The target is a DUF4387 domain-containing protein, possibly represented here by just one of its domains. The binding site lies mostly on its strands, with helix and loop residues contributing, and the binder is an 87-residue minibinder.

Target sequence: MRLEDLCAVCRSKNAGPFLITLDMIFKDPAAYGVVAAGRLITRELVADRYRIPPDDVVAIEYIDGLNAVKASYKRRVPAGSPGDPDCYGMNQEAPLLDISFPAELFNR

Starting binder: GKGLIEVDGVLAFYEQEDDSDVIDVLMKTKDGIIVDIQIQPGKPEILKIENHLDVTIPVDDVKNLSKEEIKELVKKAIREVLELLNQ

Here is the predicted structure of the unmutated complex.
């Protein structure tokens, strides 16, 4: 099952000028529970998808009350600086969307 | 600091990385609107795409705040955004 299909929202945004945050808000609390229990979204996974060092992924938070995973990583350039292709940070979620998990983890 | 907080029946998660100039708040309104609030120095900003609202609430400084000061600032910010959405 693809992360895009599991999430109601999968979005990026700025968190100040030096960080991007990724919000993965799940459609189904049960699906969130599977992902959270297994800690399936890892620093290494995010770093690999974004082609950055794992140390540049500064946080991954599992937010049980919101059925959400929040990941933050260092920008290559500060927001709005010369050479910044995405000054609001709102166009960076695509590397997450086709992450897939075995469908058996989400059995009925 | 980070944590869960409830304001006027709305659950929110706030987070500030060490030495960060921003406190980030994620919440879902009762109407189902996803709201991200950035409490940081700079200019106010509101961006809306589909069912997602990004709000920047300007403050002079968020570094070196106590845990209690962060919570009060977050509560104030959440109330301001909820009030704005009822206009």
């Amino acid at each position: 099952m693809r992360l895009e299909d599991l999430c109601a929202v999968c979005r990026s945004k700025n968190a100040g000028p030096f960080l991007i945050t990724l919000d993965m808000i799940f459609k189904d609390p049960a699906a969130y529970g599977v992902v959270a229990a297994g800690r399936l979204i890892t620093r290494e996974l995010v770093a690999d998808r974004y082609r950055i060092p794992p140390d540049d992924v500064v946080a991954i938070e599992y937010i049980d009350g919101l059925n959400a995973v929040k990941a933050s990583y260092k920008r290559r350039v500060p927001a709005g600086s010369p050479g910044d292709p995405d000054c609001y940070g709102m166009n960076q979620e695509a590397p997450l969307l086709d992450i897939s998990f075995p469908a058996e983890l989400f059995n009925r | 600091g980070k944590g869960l907080i409830e304001v006027d029946g709305v659950l929110a998660f706030y987070e500030q990385e060490d030495d960060s100039d921003v406190i980030d708040v994620l919440m879902k309104t009762k109407d189902g609107i996803i709201v991200d609030i950035q409490i940081q120095p700079g200019k106010p900003e509101i961006l809306k795409i589909e069912n997602h609202l990004d709000v920047t609430i300007p403050v002079d400084d968020v570094k070196n705040l106590s845990k209690e000061e962060i919570k009060e600032l977050v509560k104030k910010a959440i109330r301001e955004v909820l009030e704005l959405l009822n206009q």

The site mixes positive residues (Arg11, Lys13, Lys70), negative ones (Asp23, Glu61) and nonpolar ones (Leu19, Ile25, Ile63, Leu66, Met90). The structures and binding effects described here, however plausible, are computed rather than measured.

Each candidate makes one change to the binder's parent sequence, the best design so far. A change carries forward only when it produces a new parent.

## Candidate 1

Could Asp24→Arg give the binder a tighter hold on the target?

Prediction: No, a looser hold. Asp24, on the binder's third strand, forms salt bridges with target Lys13 and Lys70. With arginine, no reliable binding arrangement emerges, probably because a positive charge now faces two others.

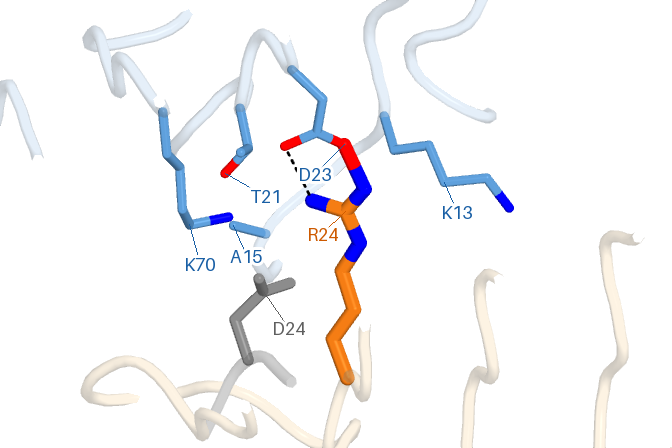
Asp24→Arg near target Lys13, Asp23 and Lys70, with the old side chain gray, the new one orange and target residues blue. Only one of the repeated predictions is pictured each time, with dashes for its possible hydrogen bonds; only those that persist from model to model count as bonds in the text.

## Candidate 2

What does Gln38→Leu do to binding?

Prediction: It weakens binding. Gln38, on the fourth strand, only grazes target Lys13 and Asn14, yet the leucine version cannot be placed with confidence. A side chain unable to hydrogen-bond may suit this polar spot poorly.

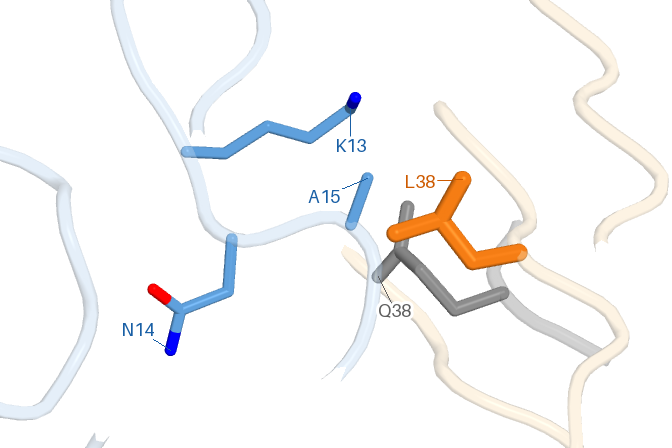
Gln38→Leu, overlaid on the parent's pose, near target Lys13 and Asn14.

## Candidate 3

Is Glu45→Leu an upgrade over the parent sequence for binding?

Prediction: No, it's a sideways move. This fifth-strand position goes from brushing target Tyr88 to packing against it, and binder Gln38 gains a hydrogen bond to the backbone of target Asn14. Neither brings a clear benefit.

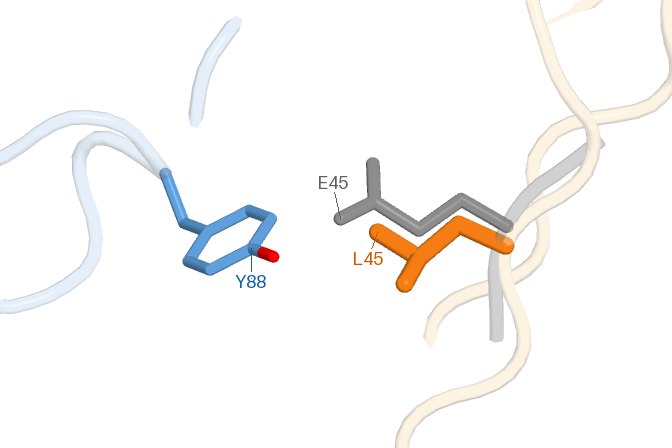
Glu45→Leu beside target Tyr88.

## Candidate 4

Is Glu17→Phe something I'd regret ordering, binding-wise?

Prediction: No, it improves binding. In a binder loop, Glu17 lies against target Leu19 and Val58; phenylalanine keeps both contacts and adds Ser72. This largely nonpolar patch probably prefers an uncharged neighbor. The candidate becomes the parent sequence.

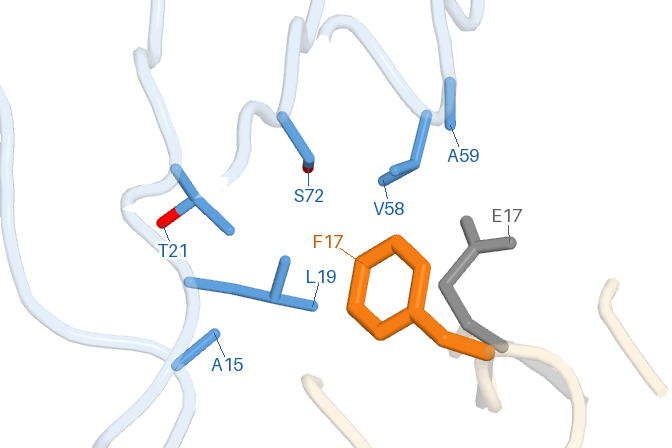
Glu17→Phe near target Leu19, Val58 and Ser72.

## Candidate 5

Could Phe17→Leu tighten the binder's hold?

Prediction: No, the hold stays similar. Leucine loses target Val58 but still rests on Leu19 and Ser72, suggesting that the aromatic ring is dispensable.

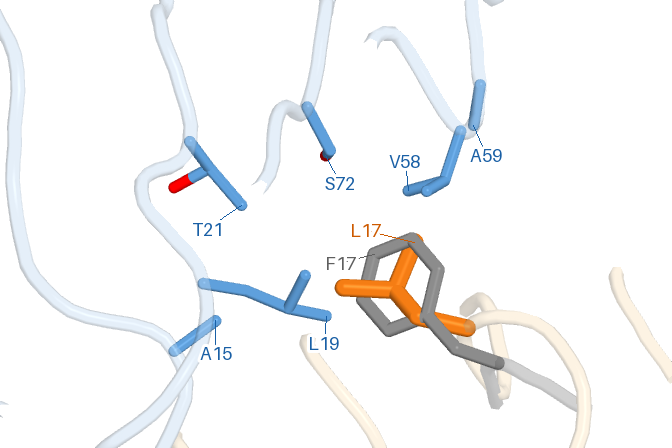
Phe17→Leu near target Leu19, Val58 and Ser72.

## Candidate 6

What does Glu15→Ile do to binding?

Prediction: It strengthens binding. Glu15, on the second strand, presses against target Glu61, putting two negative charges together. Isoleucine keeps the packing and presumably relieves the repulsion. Although binder Gln40 loses a hydrogen bond to the backbone of target Gly16, this becomes the parent sequence.

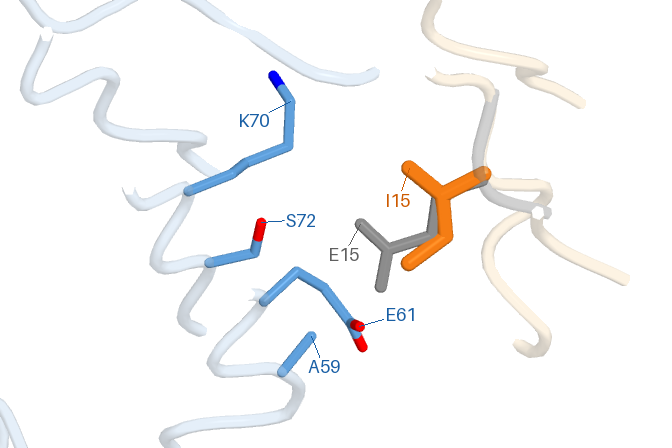
Glu15→Ile near target Glu61 and Lys70.

## Candidate 7

Is Phe17→Thr an upgrade for binding?

Prediction: No, it's a sideways move. In the current parent, Phe17 touches target Ala15, Leu19 and Ser72; threonine touches only Val58, and contacts elsewhere come and go. Even a small, polar but uncharged residue seems to serve here.

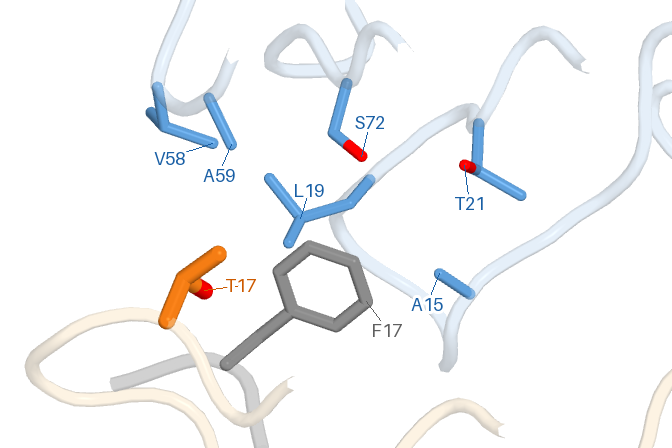
Phe17→Thr near target Ala15, Leu19, Val58 and Ser72.

## Candidate 8

Would I regret ordering Gln38→Ser?

Prediction: Not really; binding is about unchanged. Gln38 packs against target Lys13 and hydrogen-bonds to the Asn14 backbone, whereas serine hydrogen-bonds to Lys13. Binder Asp24 also replaces Asp54 in a salt bridge with that lysine. Given leucine's poorer showing, polarity appears to matter more than length at position 38.

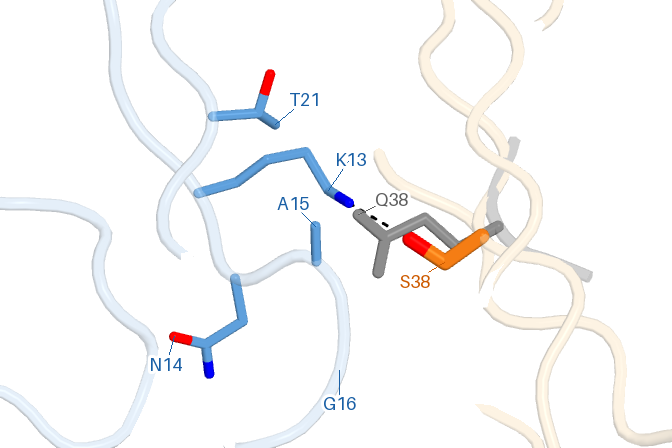
Gln38→Ser near target Lys13 and Asn14.

## Candidate 9

Could Val22→Gly give the binder a tighter hold?

Prediction: No, a looser hold. Val22, on the third strand, sits against target Ala15, and glycine makes no lasting contact. Salt bridges from binder Asp36 to target Lys70 and binder Asp54 to target Lys13 also disappear. Glycine's flexibility may unsettle the strand as well.

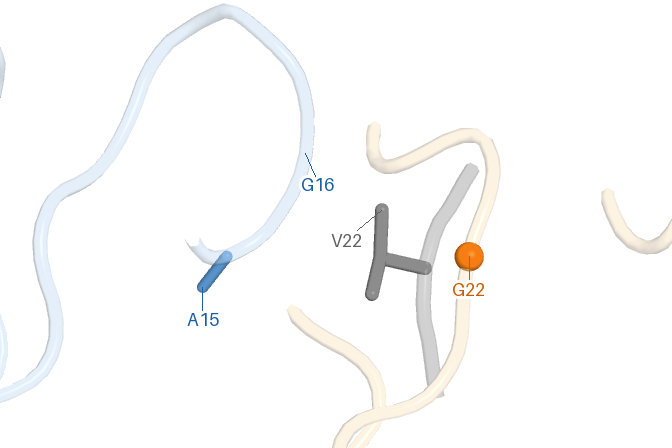
Val22→Gly near target Ala15 and Gly16.

## Candidate 10

What does Asn51→Tyr do to binding?

Prediction: It weakens binding greatly. Asn51, in a loop, has no consistent target contact, and tyrosine leaves the binder's placement uncertain. Contacts don't explain this, though the loop's shape may depend on asparagine, which adopts backbone angles that tyrosine disfavors.

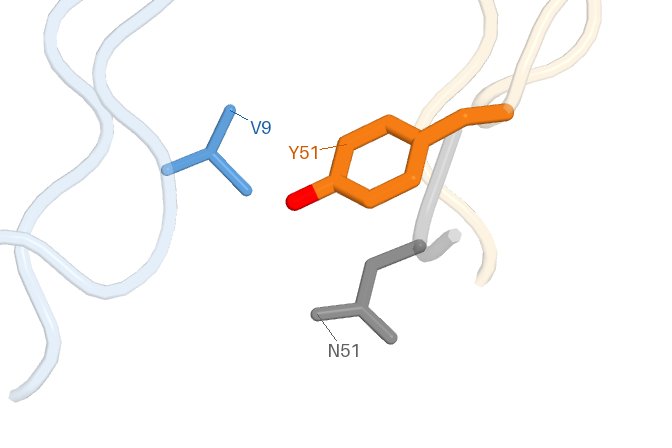
Asn51→Tyr, overlaid on the parent's pose, near target Val9.

## Candidate 11

Is Phe13→Leu an upgrade over the parent sequence?

Prediction: No, it's a large downgrade. Both side chains reach from the second strand to target Glu61 and Ile63, so lost partners cannot explain the drop. Perhaps the broad, flat ring fills this space better.

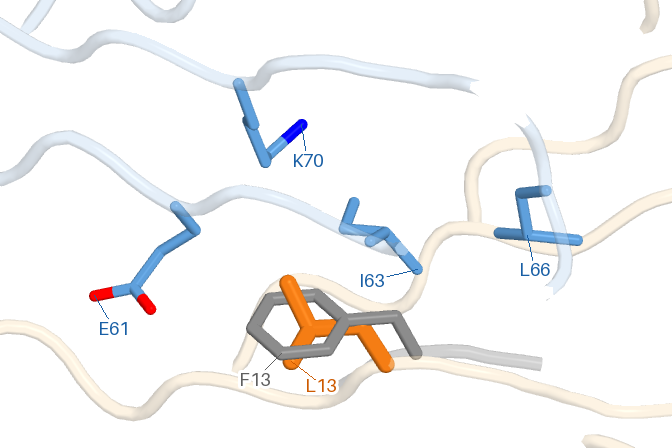
Phe13→Leu near target Glu61, Ile63, Leu66 and Lys70.

## Candidate 12

Is Leu47→Val an order I'd regret?

Prediction: Not really; binding stays much the same. Leu47, on the fifth strand, packs against target Met90, while the shorter valine makes no regular contact. That interaction appears expendable.

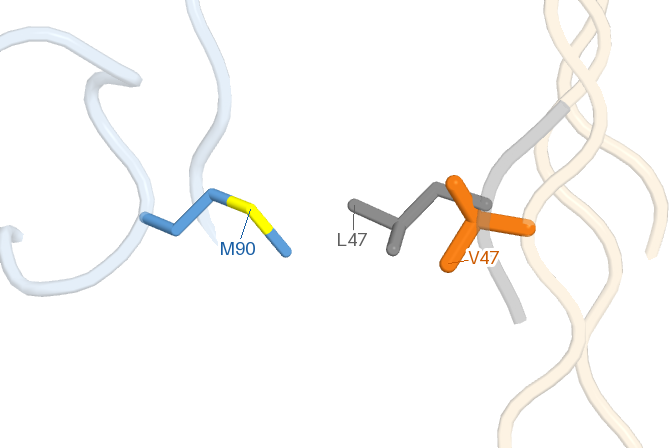
Leu47→Val beside target Met90.

## Candidate 13

Could Glu45→Pro give the binder a firmer hold?

Prediction: No, a far looser hold. The faint contact with target Tyr88 goes, as does binder Leu47's with Met90, while binder Ser20 gains a hydrogen bond to the backbone of target Ala15. Since leucine is tolerated here, the likely cause is proline distorting the strand with its rigid ring and missing backbone NH.

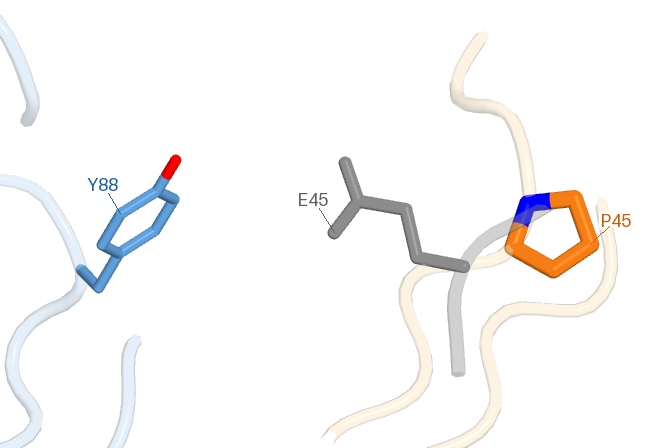
Glu45→Pro beside target Tyr88.

## Candidate 14

What does the reversal Phe17→Glu do to binding?

Prediction: It weakens binding. Glutamate touches target Leu19 and Val58 in place of Ala15, Leu19 and Ser72, and binder Gln38 loses its bond to the backbone of target Asn14. With phenylalanine, leucine and threonine all comparable, the negative charge looks like the liability.

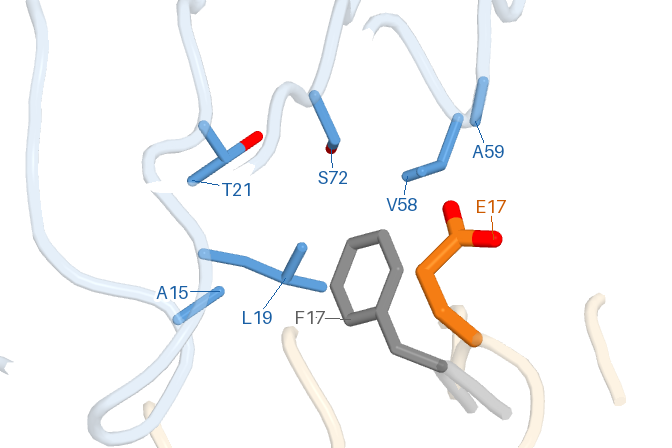
Phe17→Glu near target Ala15, Leu19, Val58 and Ser72.

## Candidate 15

Is Ile15→Ala an upgrade for binding?

Prediction: No, it's a downgrade. Alanine loses the packing against target Glu61. Binder Asp54 also loses its salt bridge to target Lys13, although binder Leu11 and Val22 gain contacts. Position 15 seems to need bulk as well as freedom from negative charge.

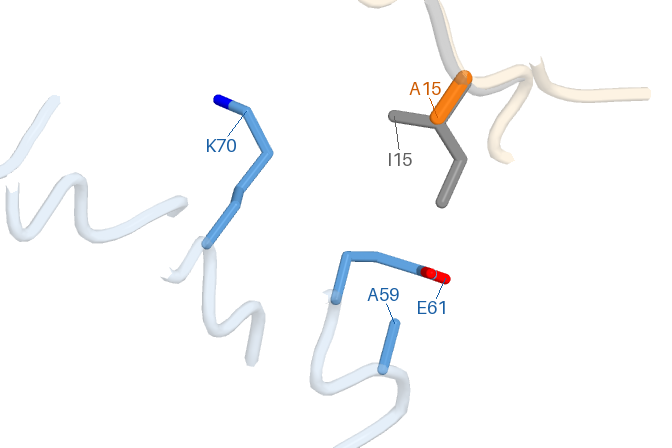
Ile15→Ala near target Glu61 and Lys70.

## Candidate 16

Is Lys28→Gln something I'd regret ordering?

Prediction: No, it improves binding. Lys28, on the third strand, skims target Leu66. Glutamine makes no persistent contact, but binder Leu11 now packs against Leu66. Removing a charge beside that nonpolar residue may help, though the contacts leave the cause unclear. This becomes the parent sequence.

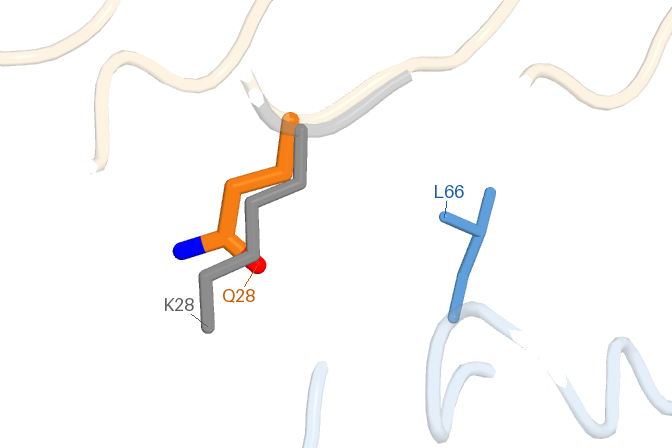
Lys28→Gln beside target Leu66.

## Candidate 17

Could Leu26→Ala tighten the hold on the target?

Prediction: No, it loosens it greatly. Leu26, also on the third strand, packs against target Asp23 and Leu66, while alanine only grazes Leu66 and Lys70. Binder Gln38's backbone contact with target Asn14 and binder Asp54's salt bridge to target Lys13 go too. The small side chain probably leaves a gap in the interface.

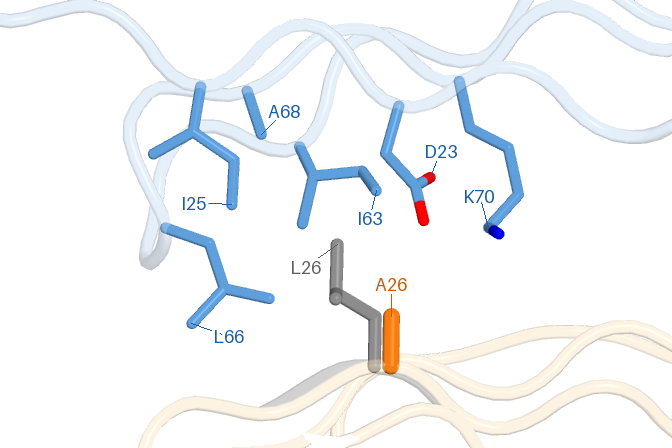
Leu26→Ala near target Asp23, Leu66 and Lys70.

## Candidate 18

What does Asp54→Gln do to binding?

Prediction: It weakens binding. Asp54, on the sixth strand, forms salt bridges with target Arg11 and Lys13. Glutamine still touches Lys13 but cannot pair charges, which likely accounts for the loss. Binder Asp24 also ends up near the like-charged target Asp23.

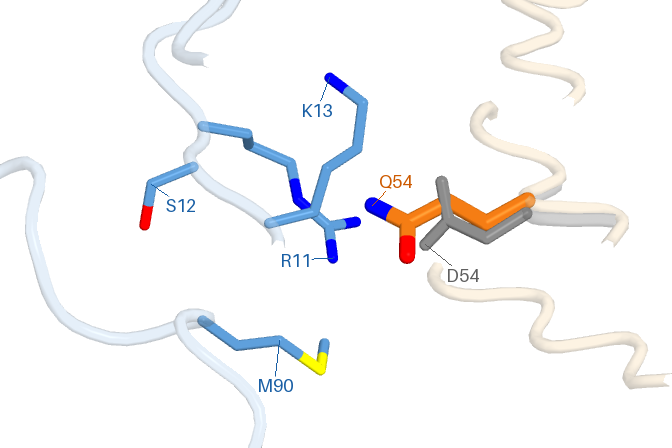
Asp54→Gln near target Arg11 and Lys13.

## Candidate 19

Is Leu4→Tyr an upgrade over the parent sequence?

Prediction: No, it's a downgrade. Leu4, on the first strand, only brushes target Ile63. Tyrosine packs against it and hydrogen-bonds to the backbone of Asp64 and Gly65, but binder Leu11 loses target Leu66. The larger ring may win its contacts by disturbing the neighboring fit.

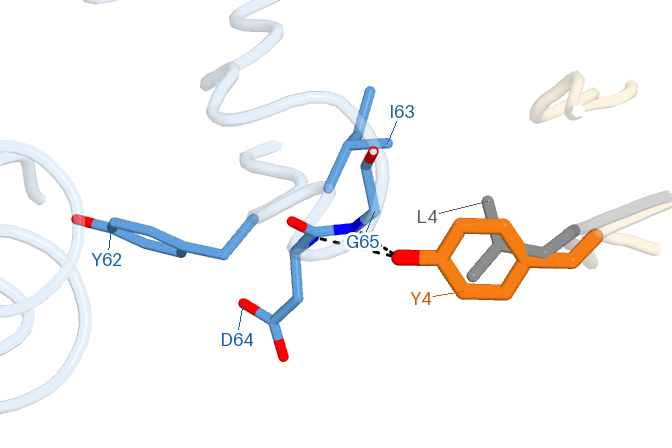
Leu4→Tyr near target Ile63, Asp64 and Gly65.

## The resulting design

The best design is candidate 16, carrying Glu15→Ile, Glu17→Phe and Lys28→Gln. It is predicted to bind far better than the starting binder, with a confidently modelled interface.

Final binder: GKGLIEVDGVLAFYIQFDDSDVIDVLMQTKDGIIVDIQIQPGKPEILKIENHLDVTIPVDDVKNLSKEEIKELVKKAIREVLELLNQ

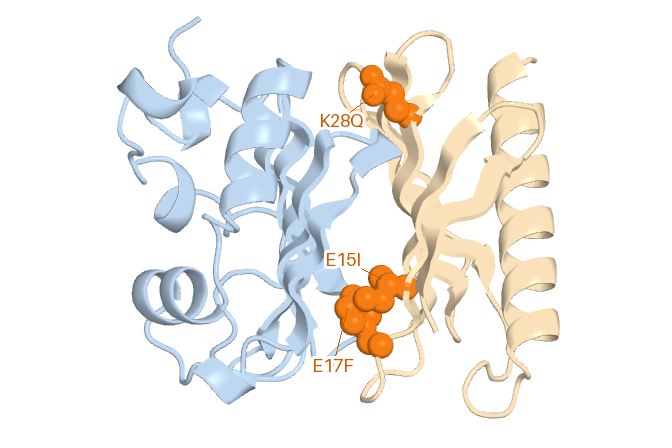
The whole final complex, with the target pale blue, the binder pale orange and side chains that differ from the start as orange spheres.

## What this target wants

The predictions favor negative binder residues opposite the target's Arg11, Lys13 and Lys70. Asp24, Asp36 and Asp54 fill that role, though Asp36 is untested. Nearby, binder position 38 does best with a hydrogen-bonding side chain, glutamine or serine.

They also favor nonpolar bulk on the binder's second and third strands: Phe13 against target Glu61 and Ile63, Ile15 against Glu61, Val22 against Ala15, and Leu26 against Asp23 and Leu66. Binder position 17 accepts several uncharged residues, and glutamine is preferred to lysine at 28. Binder Lys2, Leu11, Ile34 and His52 add contacts whose individual worth is untested.

The predictions argue against glutamate at binder positions 15 and 17, arginine at 24, neutralizing Asp54, shrinking the packing residues at 13, 15, 22 and 26, proline at 45, and tyrosine at 4 or 51. Extra contacts alone do not reliably improve predicted binding; matching charge and preserving the existing fit seem to count for more.